Target, a eukaryotic HIT domain-containing protein: MSGGAVQQSPPGEEVAAQAASLFKDSGSPTIFDKIIAKVIPSKIVYEDDKVLAFRDLNPQAPTHILIIPKHRDGLTQLSKAEERHKEILGELLYASTVVAKKEKLDDGYRIVINDGPQGCQSVYHLHIHLVGGRQMKWPPG

Starting binder, an 81-residue minibinder: NPKVSKLSKKQKKRLIKRLYSAIYDEMKYLKEQAAKADDDDKEFYNEALDVINEYLAEAATADDDEQIEILYEILALLFQN

The two are predicted to dock like this:
Amino acid sequence: MSGGAVQQSPPGEEVAAQAASLFKDSGSPTIFDKIIAKVIPSKIVYEDDKVLAFRDLNPQAPTHILIIPKHRDGLTQLSKAEERHKEILGELLYASTVVAKKEKLDDGYRIVINDGPQGCQSVYHLHIHLVGGRQMKWPPG
Amino acid sequence: NPKVSKLSKKQKKRLIKRLYSAIYDEMKYLKEQAAKADDDDKEFYNEALDVINEYLAEAATADDDEQIEILYEILALLFQN
């Protein structure tokens, strides 16, 4: 029963989100910090001094890439953004467009940022999902 | 971790069981992807599975609180939401 079981959100994703709420304010390095440090394997698509983009281990589309800040700077989630974060938020969003072009998503794509438990967030290190390469459906979720 | 410490022993055991179930379900999917993958992707999936197995070995000898933390890290790697 790979990737979960039931209707709207697989049990595995809900389990991960529930567990993540126990650790979201810990201040400890996240699994993404280990990916940035190259301690855990990843398929990197784009990297500069501020941003890393890598393929999702469990892709939900032919293209599924995560775009993250290399320095978290208190950005555990989007709702923690402050005015000083405007530049990095712009850098992340722009990097998403660069990656989308590299992935040849000329026919369109979707960008998702999950925030908090109801957003099904499971890693409290701000990240953008770039999802494409198929018809995206409406409504989301 | 104060939030994990607040859980009752029964709640911790139930959570641990749920975490293991989700991990093994997703590892099965990952193994299936590795079996179908080309050489580069196969190596990548197998490296990810090796990391997960190392974490599982650590979790197997940990107390409940540490076990929950390790199992969560595995799920964070697997789901990346």

HIT proteins are named for a histidine triad, and the target's H127 and H129 sit in that motif, at the edge of the site used here. The site is mostly greasy. One target helix offers V15, A16, A19, L22 and F23, a second offers I31 and K34, and loops add P41, K43, L57, N58 and S122.

The starting binder meets this surface with helices and both chain ends. Its N1, K3 and V4 cover the target's L22 and F23, helix 3 lies along P41, K43 and L57, and helix 4 leads into a tail, F79 to N81, that reaches the target's G12, F32 and S122. Each round below tests a pair of substitutions on the running best. Both the complexes and the verdicts on binding come from computer models; nothing here has been measured.

## Round 1: L77F and Q80R

Compare the L77F and Q80R variant with the running best: which binds the target more tightly?

Result: Neither; the two are predicted to be about equivalent, so the starting design remains the running best. L77, late in helix 4, rests on the target's I31, and phenylalanine extends that contact to I40 and L57. In the tail, Q80 touches F32 and L66 while its side chain hydrogen-bonds to the backbone of L57. R80 keeps the two greasy contacts but loses that bond, and its own backbone now bonds to H127 and H129. The gains and losses may simply offset each other.

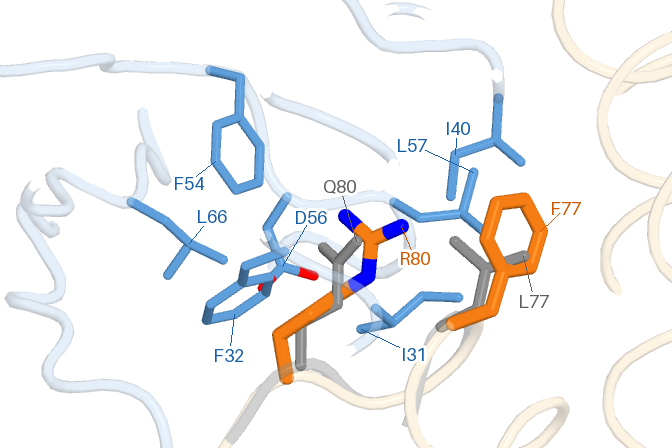
Close-up of L77F and Q80R, with the old side chains in gray, the new ones in orange and target residues including I31, I40, L57 and L66 in blue. Dashes in these pictures mark polar contacts in a single prediction; only those that persist from model to model count as bonds in the text.

## Round 2: E69P and L78Y

I'm deciding whether to order the E69P and L78Y variant of this binder. Does it bind the target better or worse than the running best?

Result: Worse; binding is predicted to drop, and neither substitution is kept. Both positions are in helix 4. P69 still touches the target's F23, as E69 does. Y78 improves on a marginal leucine, packing against L57 and N58 and hydrogen-bonding to N58. Elsewhere, though, K3, A22 and E26 lose contacts. One plausible reason is that proline fits poorly within a helix, though the pair was not separated.

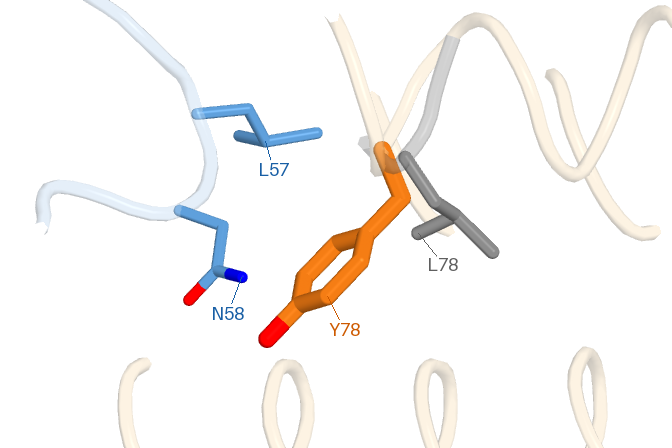
Close-up of L78Y beside the target's L57 and N58.

## Round 3: L15F and E26Q

Is binding better after L15F and E26Q, or not?

Result: Better, yes, by prediction. Both substitutions are carried forward in a new running best. L15, in helix 2, makes only marginal contact with the target's L22; F15 packs against both A19 and L22. E26, further along the helix, loses its hydrogen bond to N58 when it becomes glutamine and keeps just a light touch. The larger aromatic ring probably helps by covering more greasy surface, but the two changes arrived together.

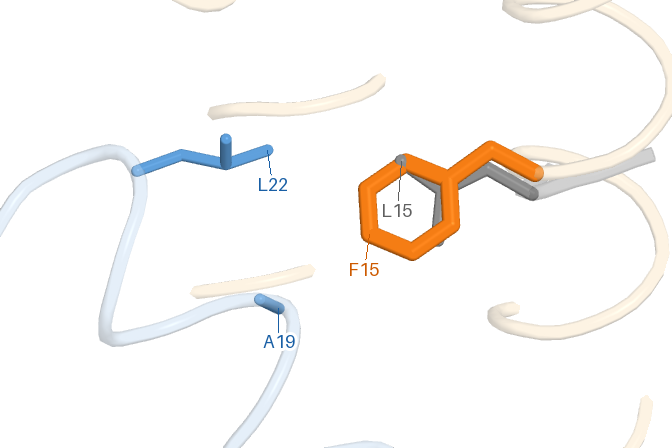
Close-up of L15F beside the target's A19 and L22.

## Round 4: E73W and F79M

Does binding survive E73W and F79M intact?

Result: No, it is predicted to weaken, and the running best stands. E73, in helix 4, forms a salt bridge with the target's K34. W73 gives that up for broad contact with P29, T30, I31 and K34. In the tail, M79 stays on G12 and E13 but loses F79's contact with A16. The lost charge pairing may outweigh the tryptophan's extra surface.

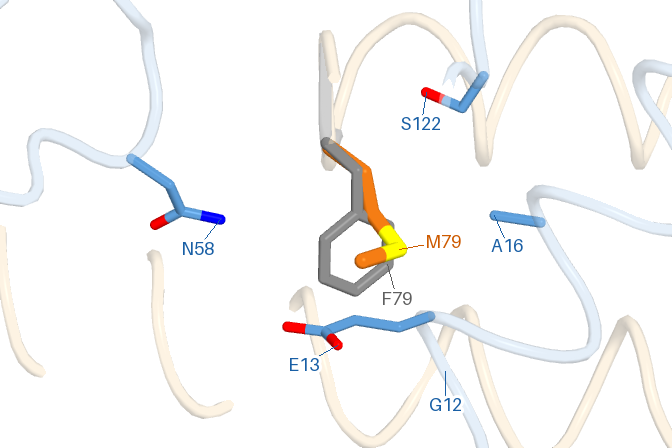
Close-up of F79M near the target's G12, E13, A16, N58 and S122.

## Round 5: D41E and V51R

Compare the D41E and V51R variant with the running best: which binds the target more tightly?

Result: The running best does, according to the model, and it goes forward unchanged. Both positions are in helix 3. E41 keeps D41's salt bridge with the target's K43, so little changes there. V51 packs on P41, whereas R51 drops that contact and hydrogen-bonds to the backbone of V39. A likely reason is that a charged side chain suits this greasy spot less well than valine.

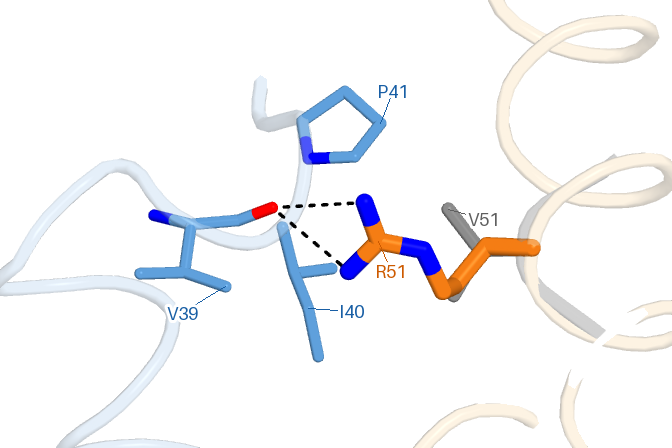
Close-up of V51R near the target's V39, I40 and P41.

## Round 6: L30F and L75N

I'm deciding whether to order the L30F and L75N variant of this binder. Does it bind the target better or worse than the running best?

Result: Much worse; a large drop is predicted, and both substitutions are set aside. F30, in helix 2, still packs on the target's L57, as L30 does. N75, in helix 4, still touches A16. Around them, K3 loses its hydrogen bond to the backbone of S21, A22 loses V15 and Y45 loses L57. Placing a polar asparagine where leucine meets alanine is a plausible cause, though the pair is not resolved.

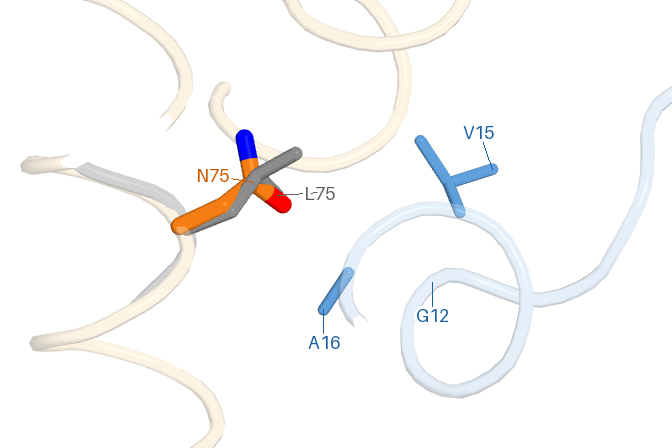
Close-up of L75N beside the target's G12, V15 and A16.

## Round 7: F79A and Q80D

Is binding better after F79A and Q80D, or not?

Result: Not; it is predicted to be worse, and the running best is kept. Both changes are in the tail. F79 packs on the target's G12, E13 and A16, and A79 is too small to do more than graze the area. D80 gives up F32, L66 and the bond to L57's backbone, finding Q60 and a hydrogen bond to H64 instead. It also sits close to D56, and two like charges near each other may be part of the cost.

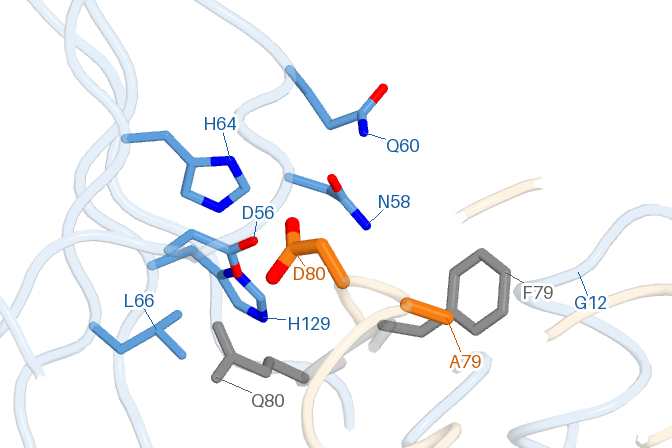
Close-up of F79A and Q80D near target residues including G12, D56, N58, Q60 and H64.

## Round 8: R18I and Q80P

Does binding survive R18I and Q80P intact?

Result: Yes, and it is predicted to improve. I18 and P80 join F15 and Q26 in the running best. R18, in helix 2, hydrogen-bonds to the target's Q18; I18 packs on V15 instead. In the tail, P80 keeps F32 and L66, adds D56, and bonds through its backbone to H127 and H129. The side-chain bond to L57's backbone is gone. Matching greasy isoleucine to greasy valine may help, but credit cannot be divided between the two.

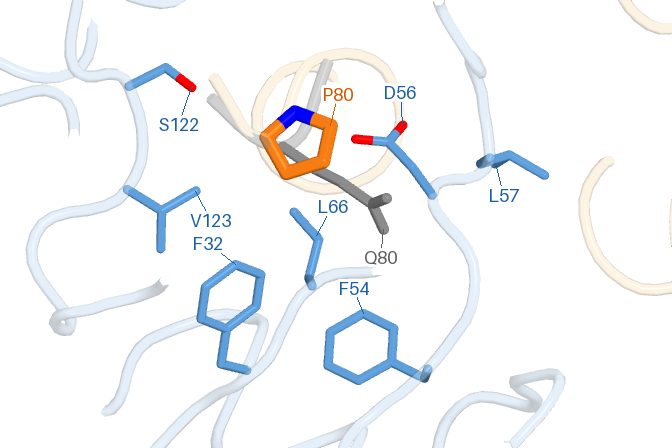
Close-up of Q80P near target residues including F32, D56, L57 and L66.

## Round 9: L77N and F79H

Compare the L77N and F79H variant with the running best: which binds the target more tightly?

Result: Neither; the model rates them about equal, and the running best is unchanged. In helix 4, N77 keeps the target's I31 but loses I40. In the tail, H79 loses A16, stays on G12 and E13, and gains a hydrogen bond to N58. That new polar contact may balance the lost greasy ones.

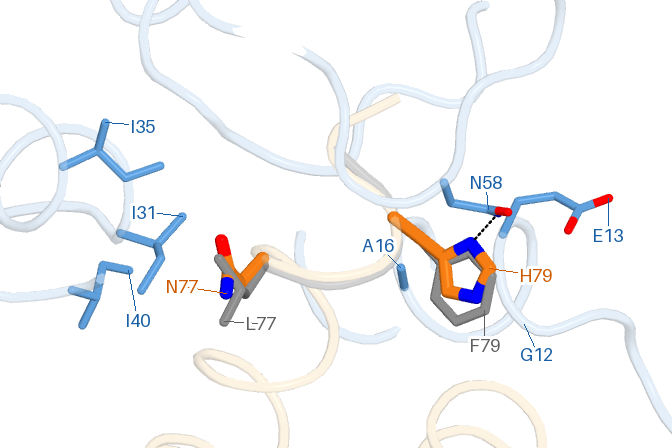
Close-up of L77N and F79H near target residues including G12, A16, I31, I40 and N58.

## Round 10: Y72L and L78Q

I'm deciding whether to order the Y72L and L78Q variant of this binder. Does it bind the target better or worse than the running best?

Result: Much worse; binding is predicted to fall sharply, so neither change is adopted. Y72, in helix 4, packs on the target's A19, A20 and F23, and its side chain hydrogen-bonds to the backbone of S122. L72 reaches A16, A19 and F23 but cannot make that bond. N1 and I68 also lose F23. L78 and Q78 both make only slight contact, so the missing tyrosine, both aromatic and polar, is the likelier cause.

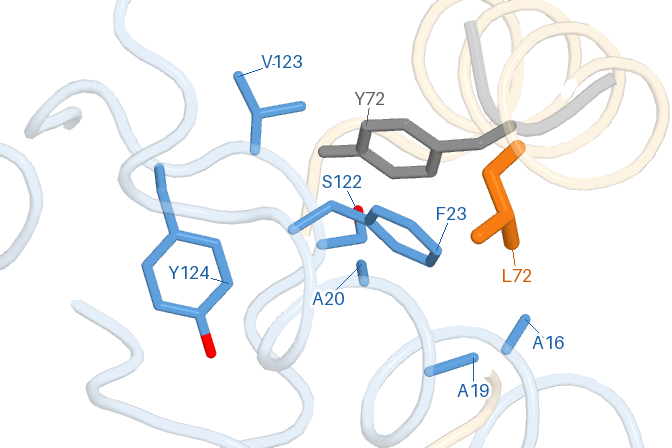
Close-up of Y72L near target residues including A19, A20, F23 and S122.

## Round 11: D41Y and L75W

Is binding better after D41Y and L75W, or not?

Result: Not; it is predicted to be worse, and the running best holds. In helix 3, Y41 swaps the salt bridge with the target's K43 for packing on K43 and R55 and a hydrogen bond to R55. In helix 4, W75 touches V15, A16 and S122, where L75 touches only A16. Yet N1 loses F23, K3 loses S21's backbone and F15 loses A19. Tryptophan's bulk may disturb its surroundings.

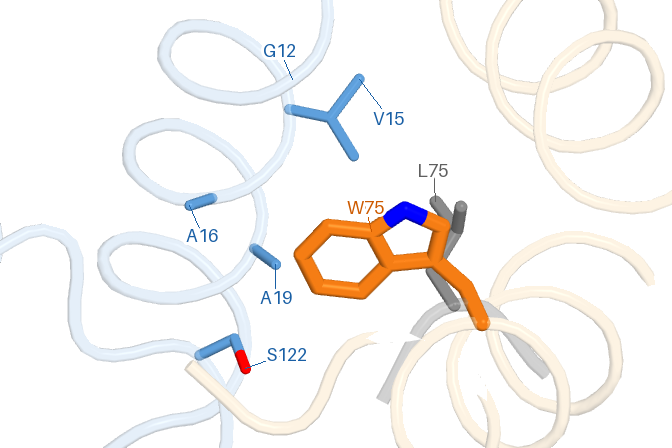
Close-up of L75W near the target's G12, V15, A16, A19 and S122.

## Round 12: F44W and N81Y

Does binding survive F44W and N81Y intact?

Result: No, the prediction is that it weakens, and both are dropped. W44, in helix 3, leaves the target's S42 but holds K43 and L57 and adds R55 and D56. At the chain's end, N81 hydrogen-bonds through its side chain to the backbones of E13 and C120. Y81 loses those bonds, though its backbone still bonds to S122 and H127. Replacing a small polar side chain with a large aromatic one may explain the loss.

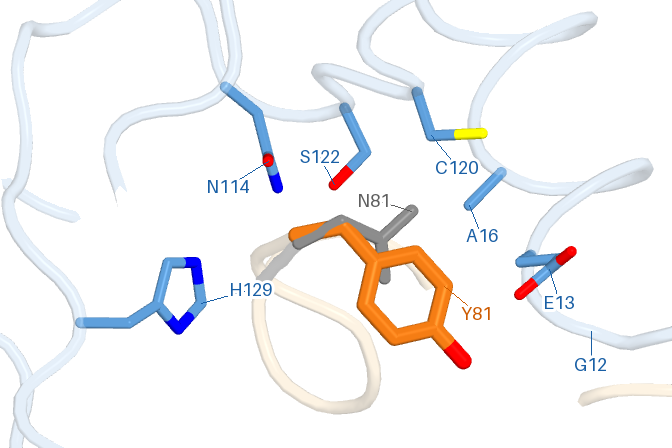
Close-up of N81Y near target residues including E13, A16, C120 and S122.

## Round 13: K3L and Y29V

Compare the K3L and Y29V variant with the running best: which binds the target more tightly?

Result: Neither; they are predicted to look equivalent, and the running best stays put. K3, in helix 1, packs on the target's L22 and hydrogen-bonds to the backbone of S21. L3 keeps only the packing. Y29, in helix 2, scarcely meets N58, and V29 has no steady contact at all. The contacts don't show why losing the K3 bond costs nothing here.

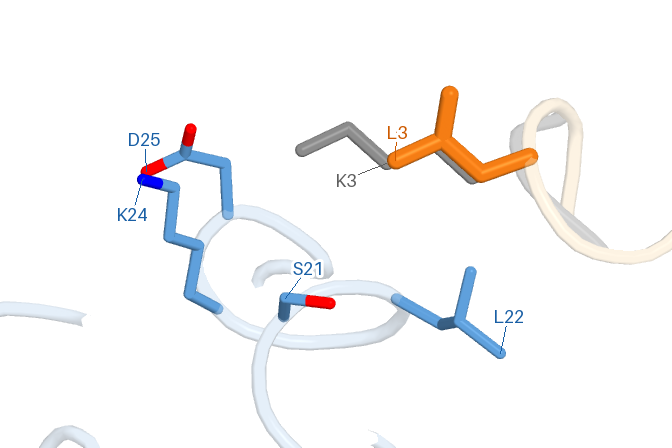
Close-up of K3L near the target's S21, L22, K24 and D25.

## Round 14: L7K and D41F

I'm deciding whether to order the L7K and D41F variant of this binder. Does it bind the target better or worse than the running best?

Result: Neither, it's predicted to be about the same, and the running best is retained. K7, in a loop, packs on the target's L22, which L7 only grazes. In helix 3, F41 gives up the salt bridge with K43 but packs on K43 and R55. The binder's neighboring D40 picks up a salt bridge with K43, which may make up for the lost charge.

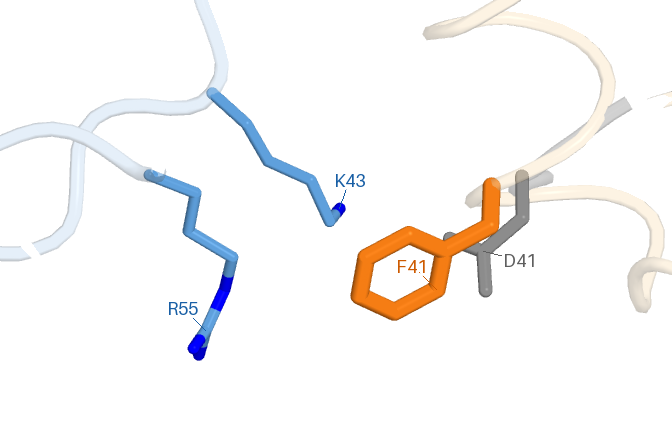
Close-up of D41F beside the target's K43 and R55.

## Round 15: A22G and E73P

Is binding better after A22G and E73P, or not?

Result: Not; it is predicted to be far worse, and the running best remains. A22, in helix 2, packs on the target's V15, and glycine has no side chain to replace that contact. In helix 4, P73 loses the salt bridge with K34 and only brushes I31. K3, Q26 and L30 lose contacts too. Losing the acid's charge opposite a lysine is a reasonable suspect, but the round cannot isolate it.

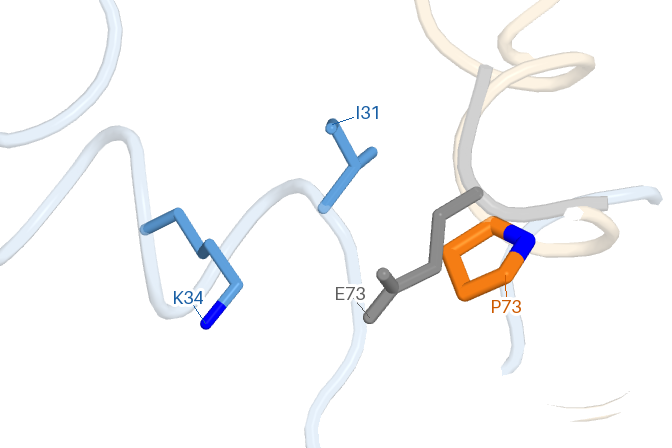
Close-up of E73P near the target's I31 and K34.

## Round 16: F79L and P80A

Does binding survive F79L and P80A intact?

Result: Yes, intact, with no real change predicted, so the running best is not replaced. Both are in the tail. L79 holds the target's G12, gains N58 and loses E13 and A16, while its backbone bond to S122 persists. A80 keeps F32 but loses D56, L66 and the backbone bonds to H127 and H129. On contacts alone a drop would be unsurprising, and they don't explain the tie.

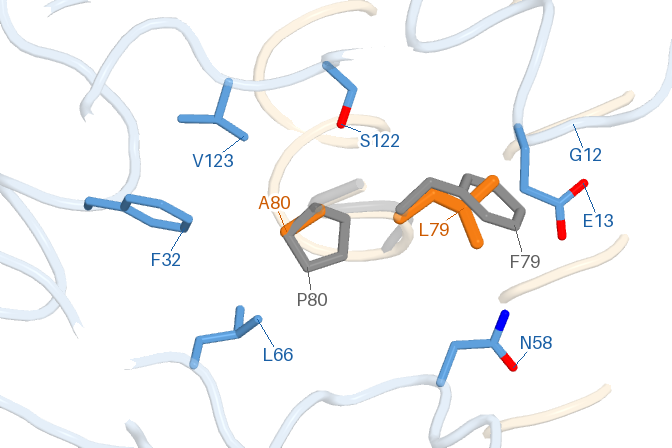
Close-up of F79L and P80A near target residues including G12, E13, F32, N58 and L66.

## Round 17: L75K and F79L

Compare the L75K and F79L variant with the running best: which binds the target more tightly?

Result: The running best does, by a wide predicted margin, and it is kept. In helix 4, K75 barely reaches the target's A16, where L75 packs. L79 touches N58 but not G12, E13 or A16. K3, A22 and I68 lose contacts as well. Since F79L was tolerated alongside P80A, the charged lysine on a greasy patch is the stronger suspect.

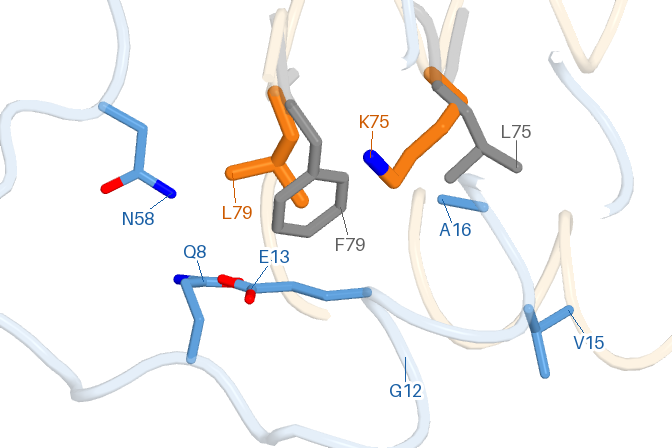
Close-up of L75K and F79L near target residues including G12, E13, V15, A16 and N58.

## The design that stands

The overall best carries four substitutions from the start, L15F, R18I, E26Q and Q80P, and is predicted to bind better than the starting design: NPKVSKLSKKQKKRFIKILYSAIYDQMKYLKEQAAKADDDDKEFYNEALDVINEYLAEAATADDDEQIEILYEILALLFPN

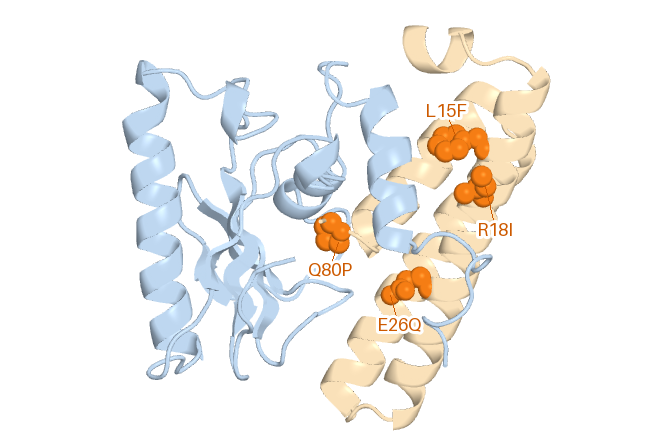
The whole final complex, with the target in pale blue, the binder in pale orange and the side chains that differ from the start as orange spheres.

## What this target wants from a binder

The predictions favor a greasy face against the target's first helix. Positions 15 and 18 do well with phenylalanine and isoleucine facing A19, L22 and V15, though each arrived with a partner. Position 75 seems to want leucine: asparagine, lysine and tryptophan all came out worse, each in a pair. Position 72 favors tyrosine, which combines an aromatic surface with a hydrogen bond to S122's backbone.

Charge matters in places. An acid at 73 pairs with the target's K34, and both replacements lost ground. The salt bridge from 41 to K43 looks less essential, since phenylalanine was tolerated there. At 51, valine against P41 looks safer than arginine.

The tail is more forgiving, within limits. Position 79 accepts leucine or histidine in some pairings, while alanine and methionine appeared only in weaker ones. Position 80 tolerates several side chains, but aspartate near D56 is a risk. Asparagine looks like the safer choice at 81.

The things to avoid, then, are polar or charged groups against A16, proline within helix 4, and the loss of Y72. Because substitutions came in pairs, most of these lessons are leads to test singly, not settled rules.